# Substitutions at the interface between a 92-residue minibinder and L-rhamnose mutarotase

The surface this minibinder covers on L-rhamnose mutarotase, an enzyme from Actinomycetes, is built mostly from strands, with a few helix and loop residues at its edges.

Target sequence: METVALHTRLKPGQEEAYEAAHARIPDDLDAALRAAGVRSWRIWRSGLDLFHVVEVDDYAAMMEKMHGHPADIPWQEKMDEFLDAPLDYDSGSSAAKFVWELP

Starting binder sequence: KKKVRVYVVNDDDPEEAARVLAHIILTVLEAMDDDGDFSDARRKVRDAIARGSSIDEIFRIAIEESKGHPALQEFFQYLFEDYRRRRRRRAQ

Computed backbone of the complex, before any changes:
Amino acid sequence: METVALHTRLKPGQEEAYEAAHARIPDDLDAALRAAGVRSWRIWRSGLDLFHVVEVDDYAAMMEKMHGHPADIPWQEKMDEFLDAPLDYDSGSSAAKFVWELP
Amino acid sequence: KKKVRVYVVNDDDPEEAARVLAHIILTVLEAMDDDGDFSDARRKVRDAIARGSSIDEIFRIAIEESKGHPALQEFFQYLFEDYRRRRRRRAQ
Repeated sequence: METVALHTRLKPGQEEAYEAAHARIPDDLDAALRAAGVRSWRIWRSGLDLFHVVEVDDYAAMMEKMHGHPADIPWQEKMDEFLDAPLDYDSGSSAAKFVWELP
Repeated sequence: KKKVRVYVVNDDDPEEAARVLAHIILTVLEAMDDDGDFSDARRKVRDAIARGSSIDEIFRIAIEESKGHPALQEFFQYLFEDYRRRRRRRAQ
């Protein structure tokens, strides 16, 4: 099991709409995330900043399963309305995955 | 242009987990520092890393320095408790 931390940011004025959308996510999205190995997904908001902690069996496998998934596509379109820099499963693997090593 | 940054913390390597967590803390403090609110916090965490401080100490700094931002403080507290739970399970 892996813990994944990530940071996203809201467009100004979208705070309430974002939280309302997460009050209850669609049942098919919830089922897809669980089938992809997600055990929990927590989000904290401070102003426009969103901090995520995801507990997942294997993050790379989750990314592969969710890419292009019918339940995720409309959800990501909705998130594009709220987020200044939305999570991009494709670009994230090439641009955003980062492991820090001290010299 | 901001990029979404994703950090994976692996159960199987506690030294790597600590390095990744320290980097998460710095990166998040940097992201929150748009108006300088966290410049002192960032310096304290960098100094702690340079001293070879434990990740426990680094988390305590971050939690104290995020006192005025309850959501950020809860995020750091959750990550710290998650790290401690995993460490305890490995020790059992």

The middle of that surface is nonpolar and aromatic: the target's W44, F51 and V53 sit close together. Charged groups surround them, including the target's R42, D49 and E55. Beside this patch runs the target's first strand, from E2 to H7. In the starting design, the binder's strand 1 paired with that strand through backbone hydrogen bonds, from Y7 to the target's A5 and from V9 to the target's T3. Binder helix 1 lay over A5 and F51 of the target, while binder helix 4 covered W44, F51 and V53 and reached toward R42 and E55.

Each effect reported here rests on how a structure prediction model scored the interface; the structures are computed too, and nothing was measured. Every design was compared with the template, meaning the best design up to that point, which at first was the starting design.

1. The first design carried F75K + Y78W, both on binder helix 4. F75 had sat against the target's W44, F51 and V53. Y78 had covered R42, W44 and V53 and hydrogen-bonded to R42 and E55. The predicted effect was strongly negative, and the starting design remained the template. The model no longer settled on a placement for the binder, so no new contacts could be read. A likely reason is that K75 put a positive charge where a nonpolar ring had met other nonpolar groups, though Y78W may have contributed.

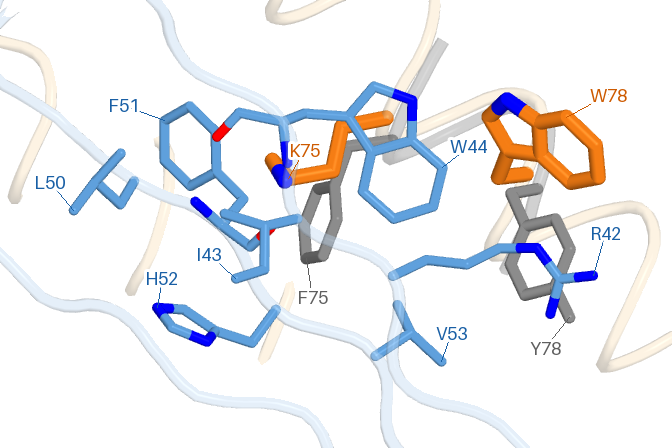
Close-up of F75K + Y78W laid onto the earlier pose, with the old side chains gray, the new ones orange and target residues including R42, W44, F51 and V53 blue. Only one of the repeated predictions is pictured each time, with dashes for its possible hydrogen bonds; the text counts only contacts that most of the models share.

2. The next design combined I49H + E74T. I49, on helix 2, had no steady contact with the target. E74, on helix 4, had both hydrogen-bonded to and lain against the target's W44. This design ranked far worse than the template, which was kept. Its binding pose was too uncertain to show what replaced the old contacts. Threonine is shorter than glutamate and carries no charge, so the link to W44 was probably weakened, but the pair does not show how much I49H mattered.

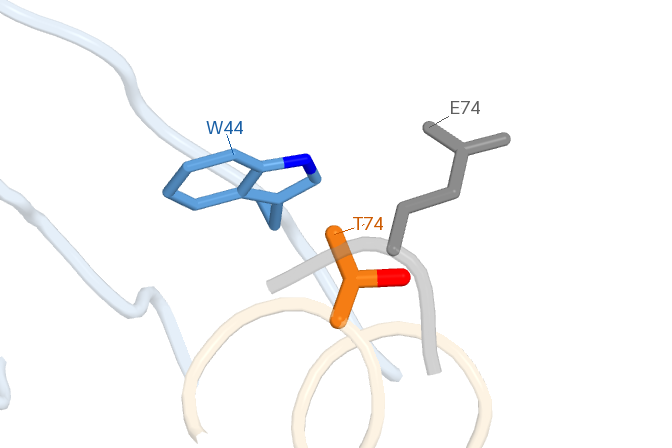
Close-up of E74T beside the target's W44.

3. R5I + A71T followed. Binder R5, in a loop, had only grazed the target's A5, L6 and H7, while A71, on helix 4, had rested on S46. The design was a much poorer predicted binder, and the template did not change. Again the model gave no dependable placement. Both old contacts were small, so they do not explain so large a loss.

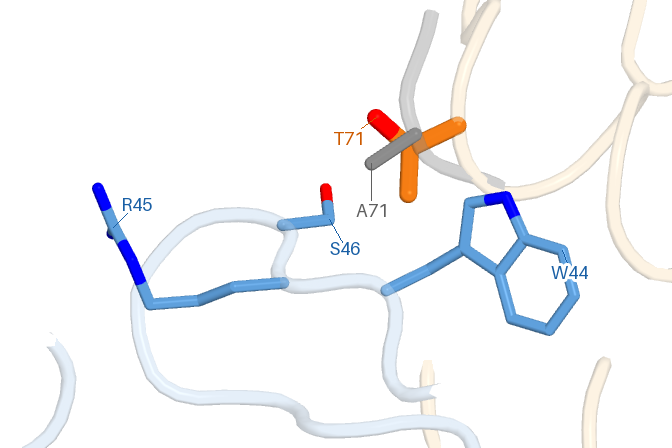
Close-up of A71T near the target's W44, R45 and S46.

4. Four substitutions came together here: K3E + R5Q + Y7R + Y78I. K3 had no steady contact, and R5 had only brushed the target's first strand. Y7 had paired with A5 through its backbone and touched F98 with its side chain. Y78 had made the helix 4 contacts described above. The combination was expected to hurt badly, so the starting design stayed in place. No reliable pose emerged. One plausible factor is that isoleucine at 78 lacks both the ring and the hydroxyl of tyrosine, but three other changes were made alongside it.

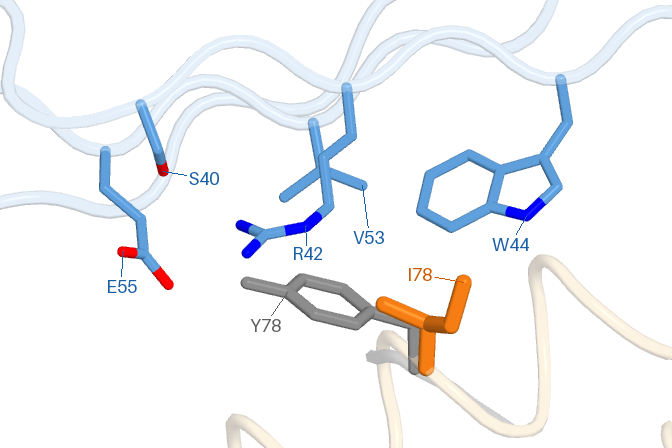
Close-up of Y78I laid onto the earlier pose, near the target's R42, W44, V53 and E55.

5. The design with K3R + R19K + V20I + F75N made three conservative changes and one drastic one. K3 and V20 had no steady target contact, R19 had only skimmed the target's W100, and F75 had filled the space by W44, F51 and V53. It ranked far below the template, which was carried forward. The predicted placement was not trustworthy enough to list contacts. The likeliest culprit is F75N, which swapped a large nonpolar side chain for a small polar one, although no design tested it alone.

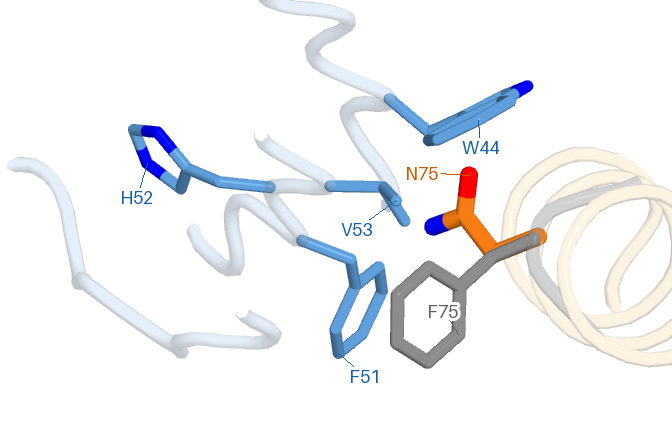
Close-up of F75N laid onto the earlier pose, near the target's W44, F51 and V53.

6. F75I + Y78F changed the two central helix 4 positions while keeping both nonpolar. F75 had covered W44, F51 and V53; Y78 had touched R42, W44 and V53 and hydrogen-bonded to R42 and E55. The predicted effect was negative, and large, so the template held. Once more the model was unsure where the binder sat. Isoleucine has no aromatic ring and phenylalanine has no hydroxyl to hydrogen-bond, so either loss could have mattered.

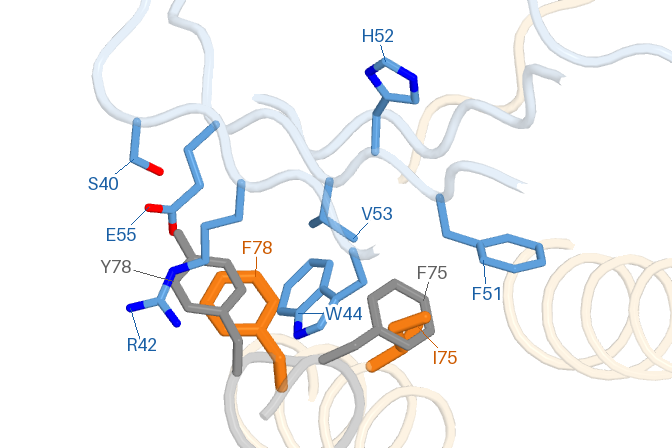
Close-up of F75I + Y78F near the target's R42, W44, F51, V53 and E55.

7. Here V4E + R5Y + D11I + F75N were joined. Binder V4 had lain against the target's T8 and A85, R5 had grazed A5, L6 and H7, D11 had just reached M1, and F75 had covered the aromatic patch. The design ranked much worse and was set aside. It had no firm pose. As in the earlier design with N75, a small polar side chain facing W44 and F51 is a reasonable suspect, and V4E also placed a charge where a nonpolar group had been.

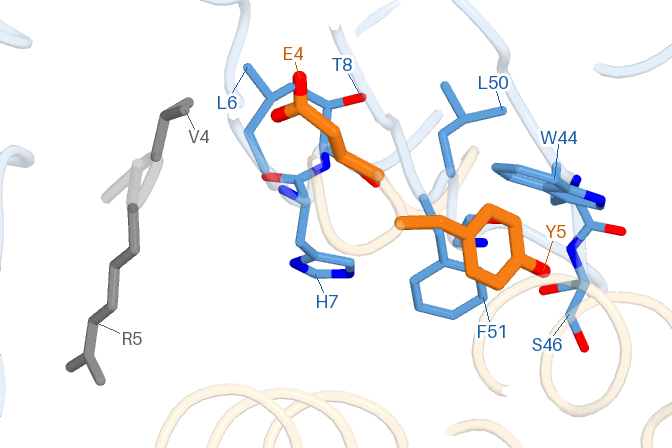
Close-up of V4E + R5Y laid onto the earlier pose, near target residues including L6, H7 and T8.

8. M32Y + A71S + F75M + L79N altered four positions that touched the target. M32, on helix 1, had met D49 and F51; A71 had met S46; F75 had met W44, F51 and V53; and L79 had met V53. This was a far poorer predicted binder, and the template survived. The new contacts could not be resolved. The polar asparagine at 79, facing the nonpolar V53, may have been costly, but the design cannot separate it from its companions.

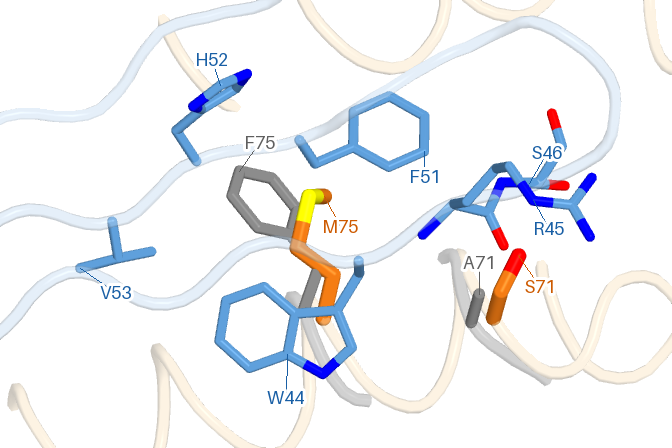
Close-up of A71S + F75M laid onto the earlier pose, near the target's W44, S46, F51 and V53.

9. Y7F + M32A + F75Y + R86L mixed subtle and severe changes. Y7 had made the backbone hydrogen bond to A5, M32 had lain on D49 and F51, F75 had covered W44, F51 and V53, and R86 had hydrogen-bonded to T3. The design ranked worse, though by less than those before it, and the starting design continued as the template. Its pose was also uncertain. M32A removed most of a nonpolar side chain and R86L removed a charged one capable of hydrogen bonding; either could plausibly have contributed.

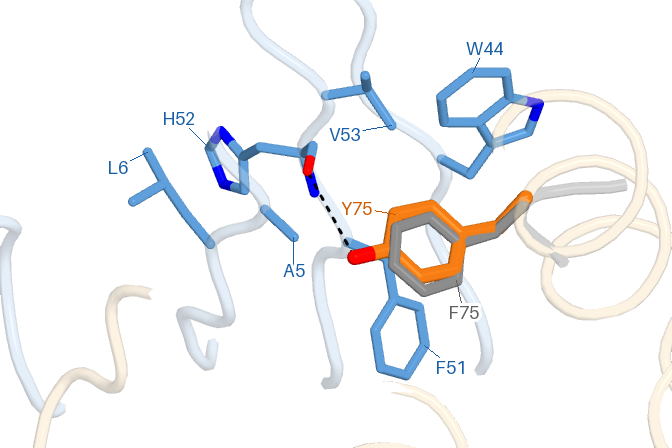
Close-up of F75Y near target residues including W44, F51 and V53.

10. N10K + D82I came next. N10, on strand 1, had only just met the target's E2. D82, on helix 4, had hydrogen-bonded to T3 but also lay near E55, which carries the same negative charge. This design ranked better and became the new template. K10 now lay against E2 and formed a salt bridge with it, I82 rested on T3 and E55, and binder R86 gained a salt bridge with E55. The likely reason is improved charge matching, with a positive group facing E2 and a negative one removed from beside E55.

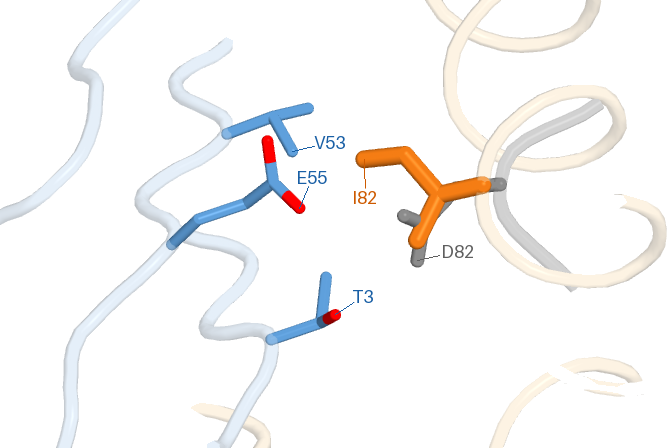
Close-up of D82I near the target's T3, V53 and E55.

11. On the new template, E74D + F75Y made two small changes on helix 4. E74 had hydrogen-bonded to W44 and lain against it, and F75 had covered W44, F51 and V53. The pair was expected to hurt, and the template was retained. D74 kept the hydrogen bond but not the broader contact with W44, while Y75 touched the same three residues as before. Elsewhere, L72 lost F51, Y78 lost its hydrogen bonds to R42 and E55, and M32 gained S46. Aspartate's shorter side chain may explain the reduced contact with W44.

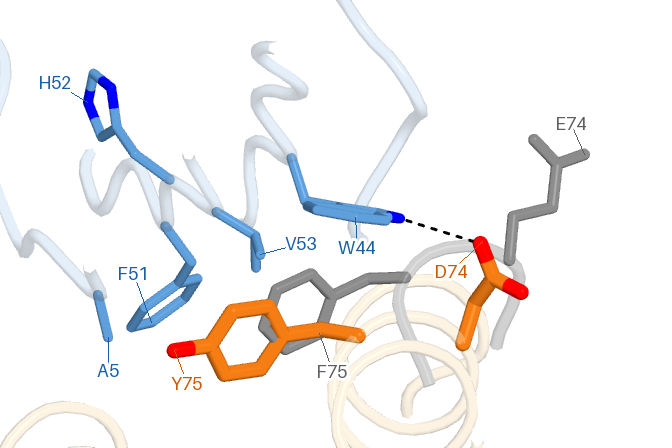
Close-up of E74D + F75Y near the target's W44, F51 and V53.

12. Y7F + H23E + M32A + Y78L changed strand 1, helix 1 and helix 4 together. Y7 had held its backbone hydrogen bond to A5, H23 had only grazed V99 and W100, M32 had met D49 and F51, and Y78 had combined contact with hydrogen bonds to R42 and E55. The design ranked far worse than the template. F7 kept the backbone bond, and L78 still touched R42, W44 and V53 but made no hydrogen bonds. E23 and A32 had no steady contact, and L72 lost F51. New contacts from R5, A31 and A71 did not make up for this. The shorter A32 probably could not reach what methionine had covered.

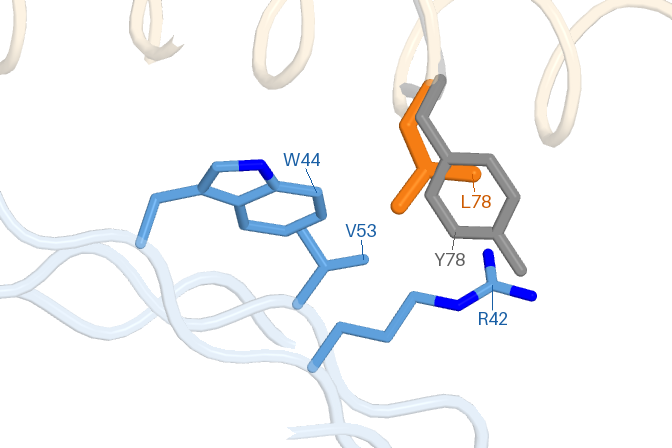
Close-up of Y78L, with the old binder laid onto the new pose, near the target's R42, W44 and V53.

13. H23E + M32R + L72A + R85H followed. H23 had lightly met V99 and W100, M32 had covered D49 and F51, L72 had rested on F51, and R85 had formed a salt bridge with E55. The predicted effect was strongly negative, and the template was unchanged. No settled pose was found. L72A cut back a nonpolar side chain beside F51, and R85H probably weakened the pairing with E55, but their shares cannot be told apart.

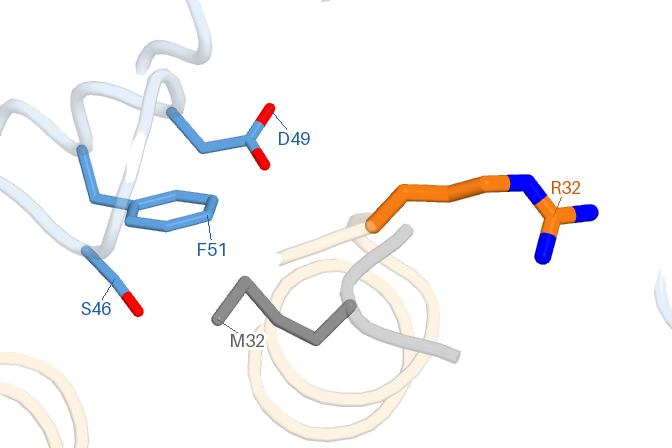
Close-up of M32R near the target's S46, D49 and F51.

14. Y7F + A31V was a smaller step. Y7 had hydrogen-bonded to A5 through its backbone, and A31, on helix 1, had only skimmed H7. The design ranked higher and took over as the template. F7 preserved the backbone bond, V31 now lay against both H7 and F51, and R5 gained a backbone hydrogen bond to H7, while Y78 lost its hydrogen bond to R42. The larger nonpolar side chain at 31 is the likeliest help, since it brought new contact with F51.

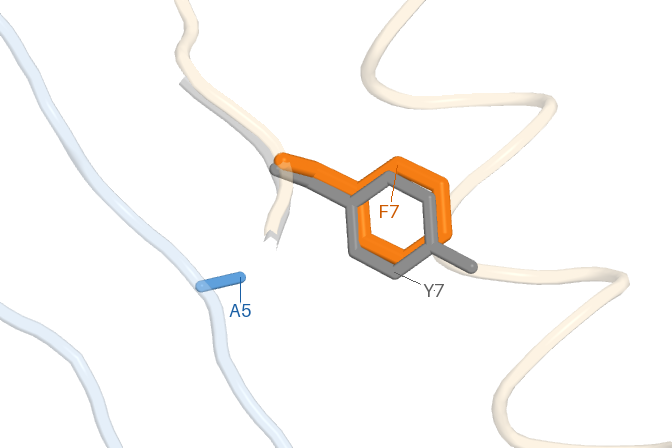
Close-up of Y7F, with the old binder laid onto the new pose, near the target's A5.

15. K2R + K3G + V31A + A71P came next. K2 had been near R9, which has the same charge; K3 had no steady contact; V31 had covered H7 and F51; and A71 had rested on W44 and A96. This was a poorer predicted binder, so V31 and the rest of the template were kept. R2 had no steady contact, G3 grazed H7, A31 again only skimmed H7, and P71 made slight contact with W44, R45 and S46. Lost nonpolar contact at 31 is a plausible cause, though not an isolated one.

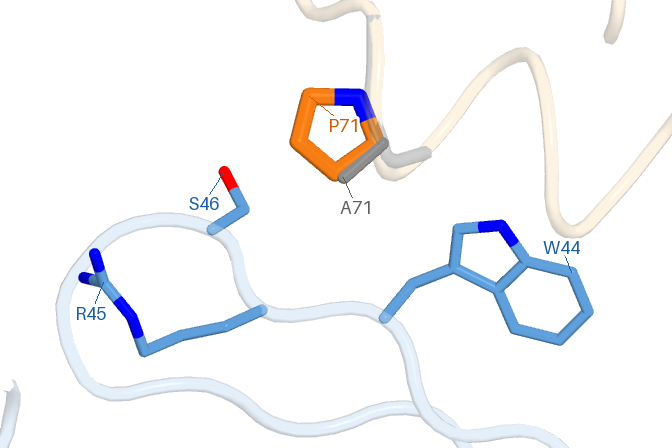
Close-up of A71P, with the old binder laid onto the new pose, near the target's W44, R45 and S46.

16. V4P + V28F + A71P + F75M brought proline back to position 71 in new company. Binder V4 had lightly touched H7, V28 had lain on F51, A71 had met W44 and A96, and F75 had covered W44, F51 and V53. The design ranked far better and became the template. The whole pose shifted. F28 now covered A5, L6, H7 and F51, P71 rested on R45 and S46, and M75 touched the same three residues as F75. P4 only grazed H7 and A95, and L79 lost V53. The larger aromatic side chain at 28 probably helped by spreading over more of the target, but the shift makes credit hard to assign.

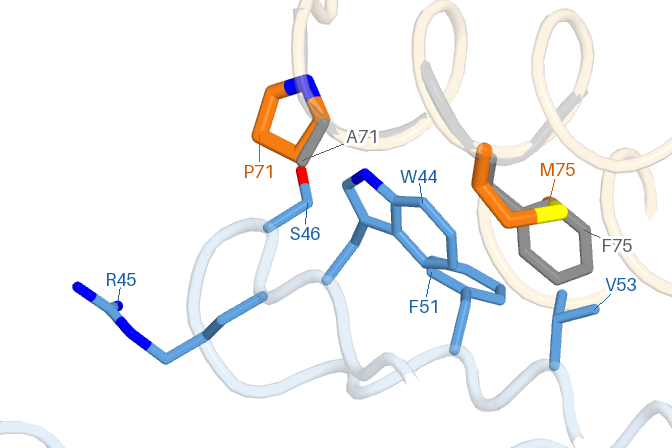
Close-up of A71P + F75M, with the old binder laid onto the new pose, near the target's W44, R45, S46, F51 and V53.

That design was the best of the series, and it ranked far better than the starting design. It carries V4P, Y7F, N10K, V28F, A31V, A71P, F75M and D82I.

Final binder sequence: KKKPRVFVVKDDDPEEAARVLAHIILTFLEVMDDDGDFSDARRKVRDAIARGSSIDEIFRIAIEESKGHPPLQEMFQYLFEIYRRRRRRRAQ

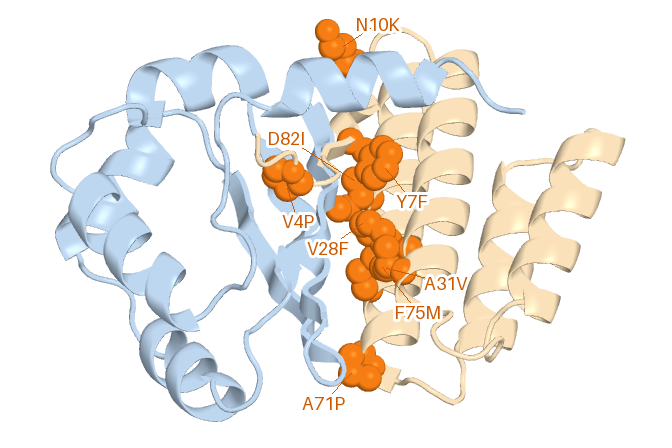
The whole final complex, with the target pale blue, the binder pale orange and the side chains that differ from the starting design shown as orange spheres.

What this target wants from a binder, as far as the predictions go, is nonpolar bulk over its center and well-matched charge around it. On helix 1, they favor phenylalanine at 28, valine at 31 and methionine at 32, which together cover F51 and neighboring residues. Every design that replaced M32, whether with tyrosine, alanine or arginine, ranked worse, always alongside other changes.

On helix 4, position 75 faces W44, F51 and V53 and appears to need a large nonpolar side chain. Lysine and asparagine there appeared only in designs that ranked far worse. Methionine appeared in both a much poorer design and the best one, so its surroundings matter. Y78 is best left alone: tryptophan, isoleucine, phenylalanine and leucine all came in losing combinations. Its hydrogen bonds seem less essential than its contacts, because the final design lists none for it. E74 is also worth keeping near W44. Proline at 71 had mixed results and cannot be judged by itself.

At the edges, the predictions favor positive side chains facing negative target residues: K10 toward E2, and R85 and R86 toward E55. They also favor a nonpolar residue at 82 over an aspartate beside E55. On strand 1, the backbone pairing with A5 and T3 should be preserved, and phenylalanine at 7 is compatible with it. The main things to avoid are small polar or charged side chains against the aromatic patch, trimmed nonpolar contacts around F51, and negative charge next to E55.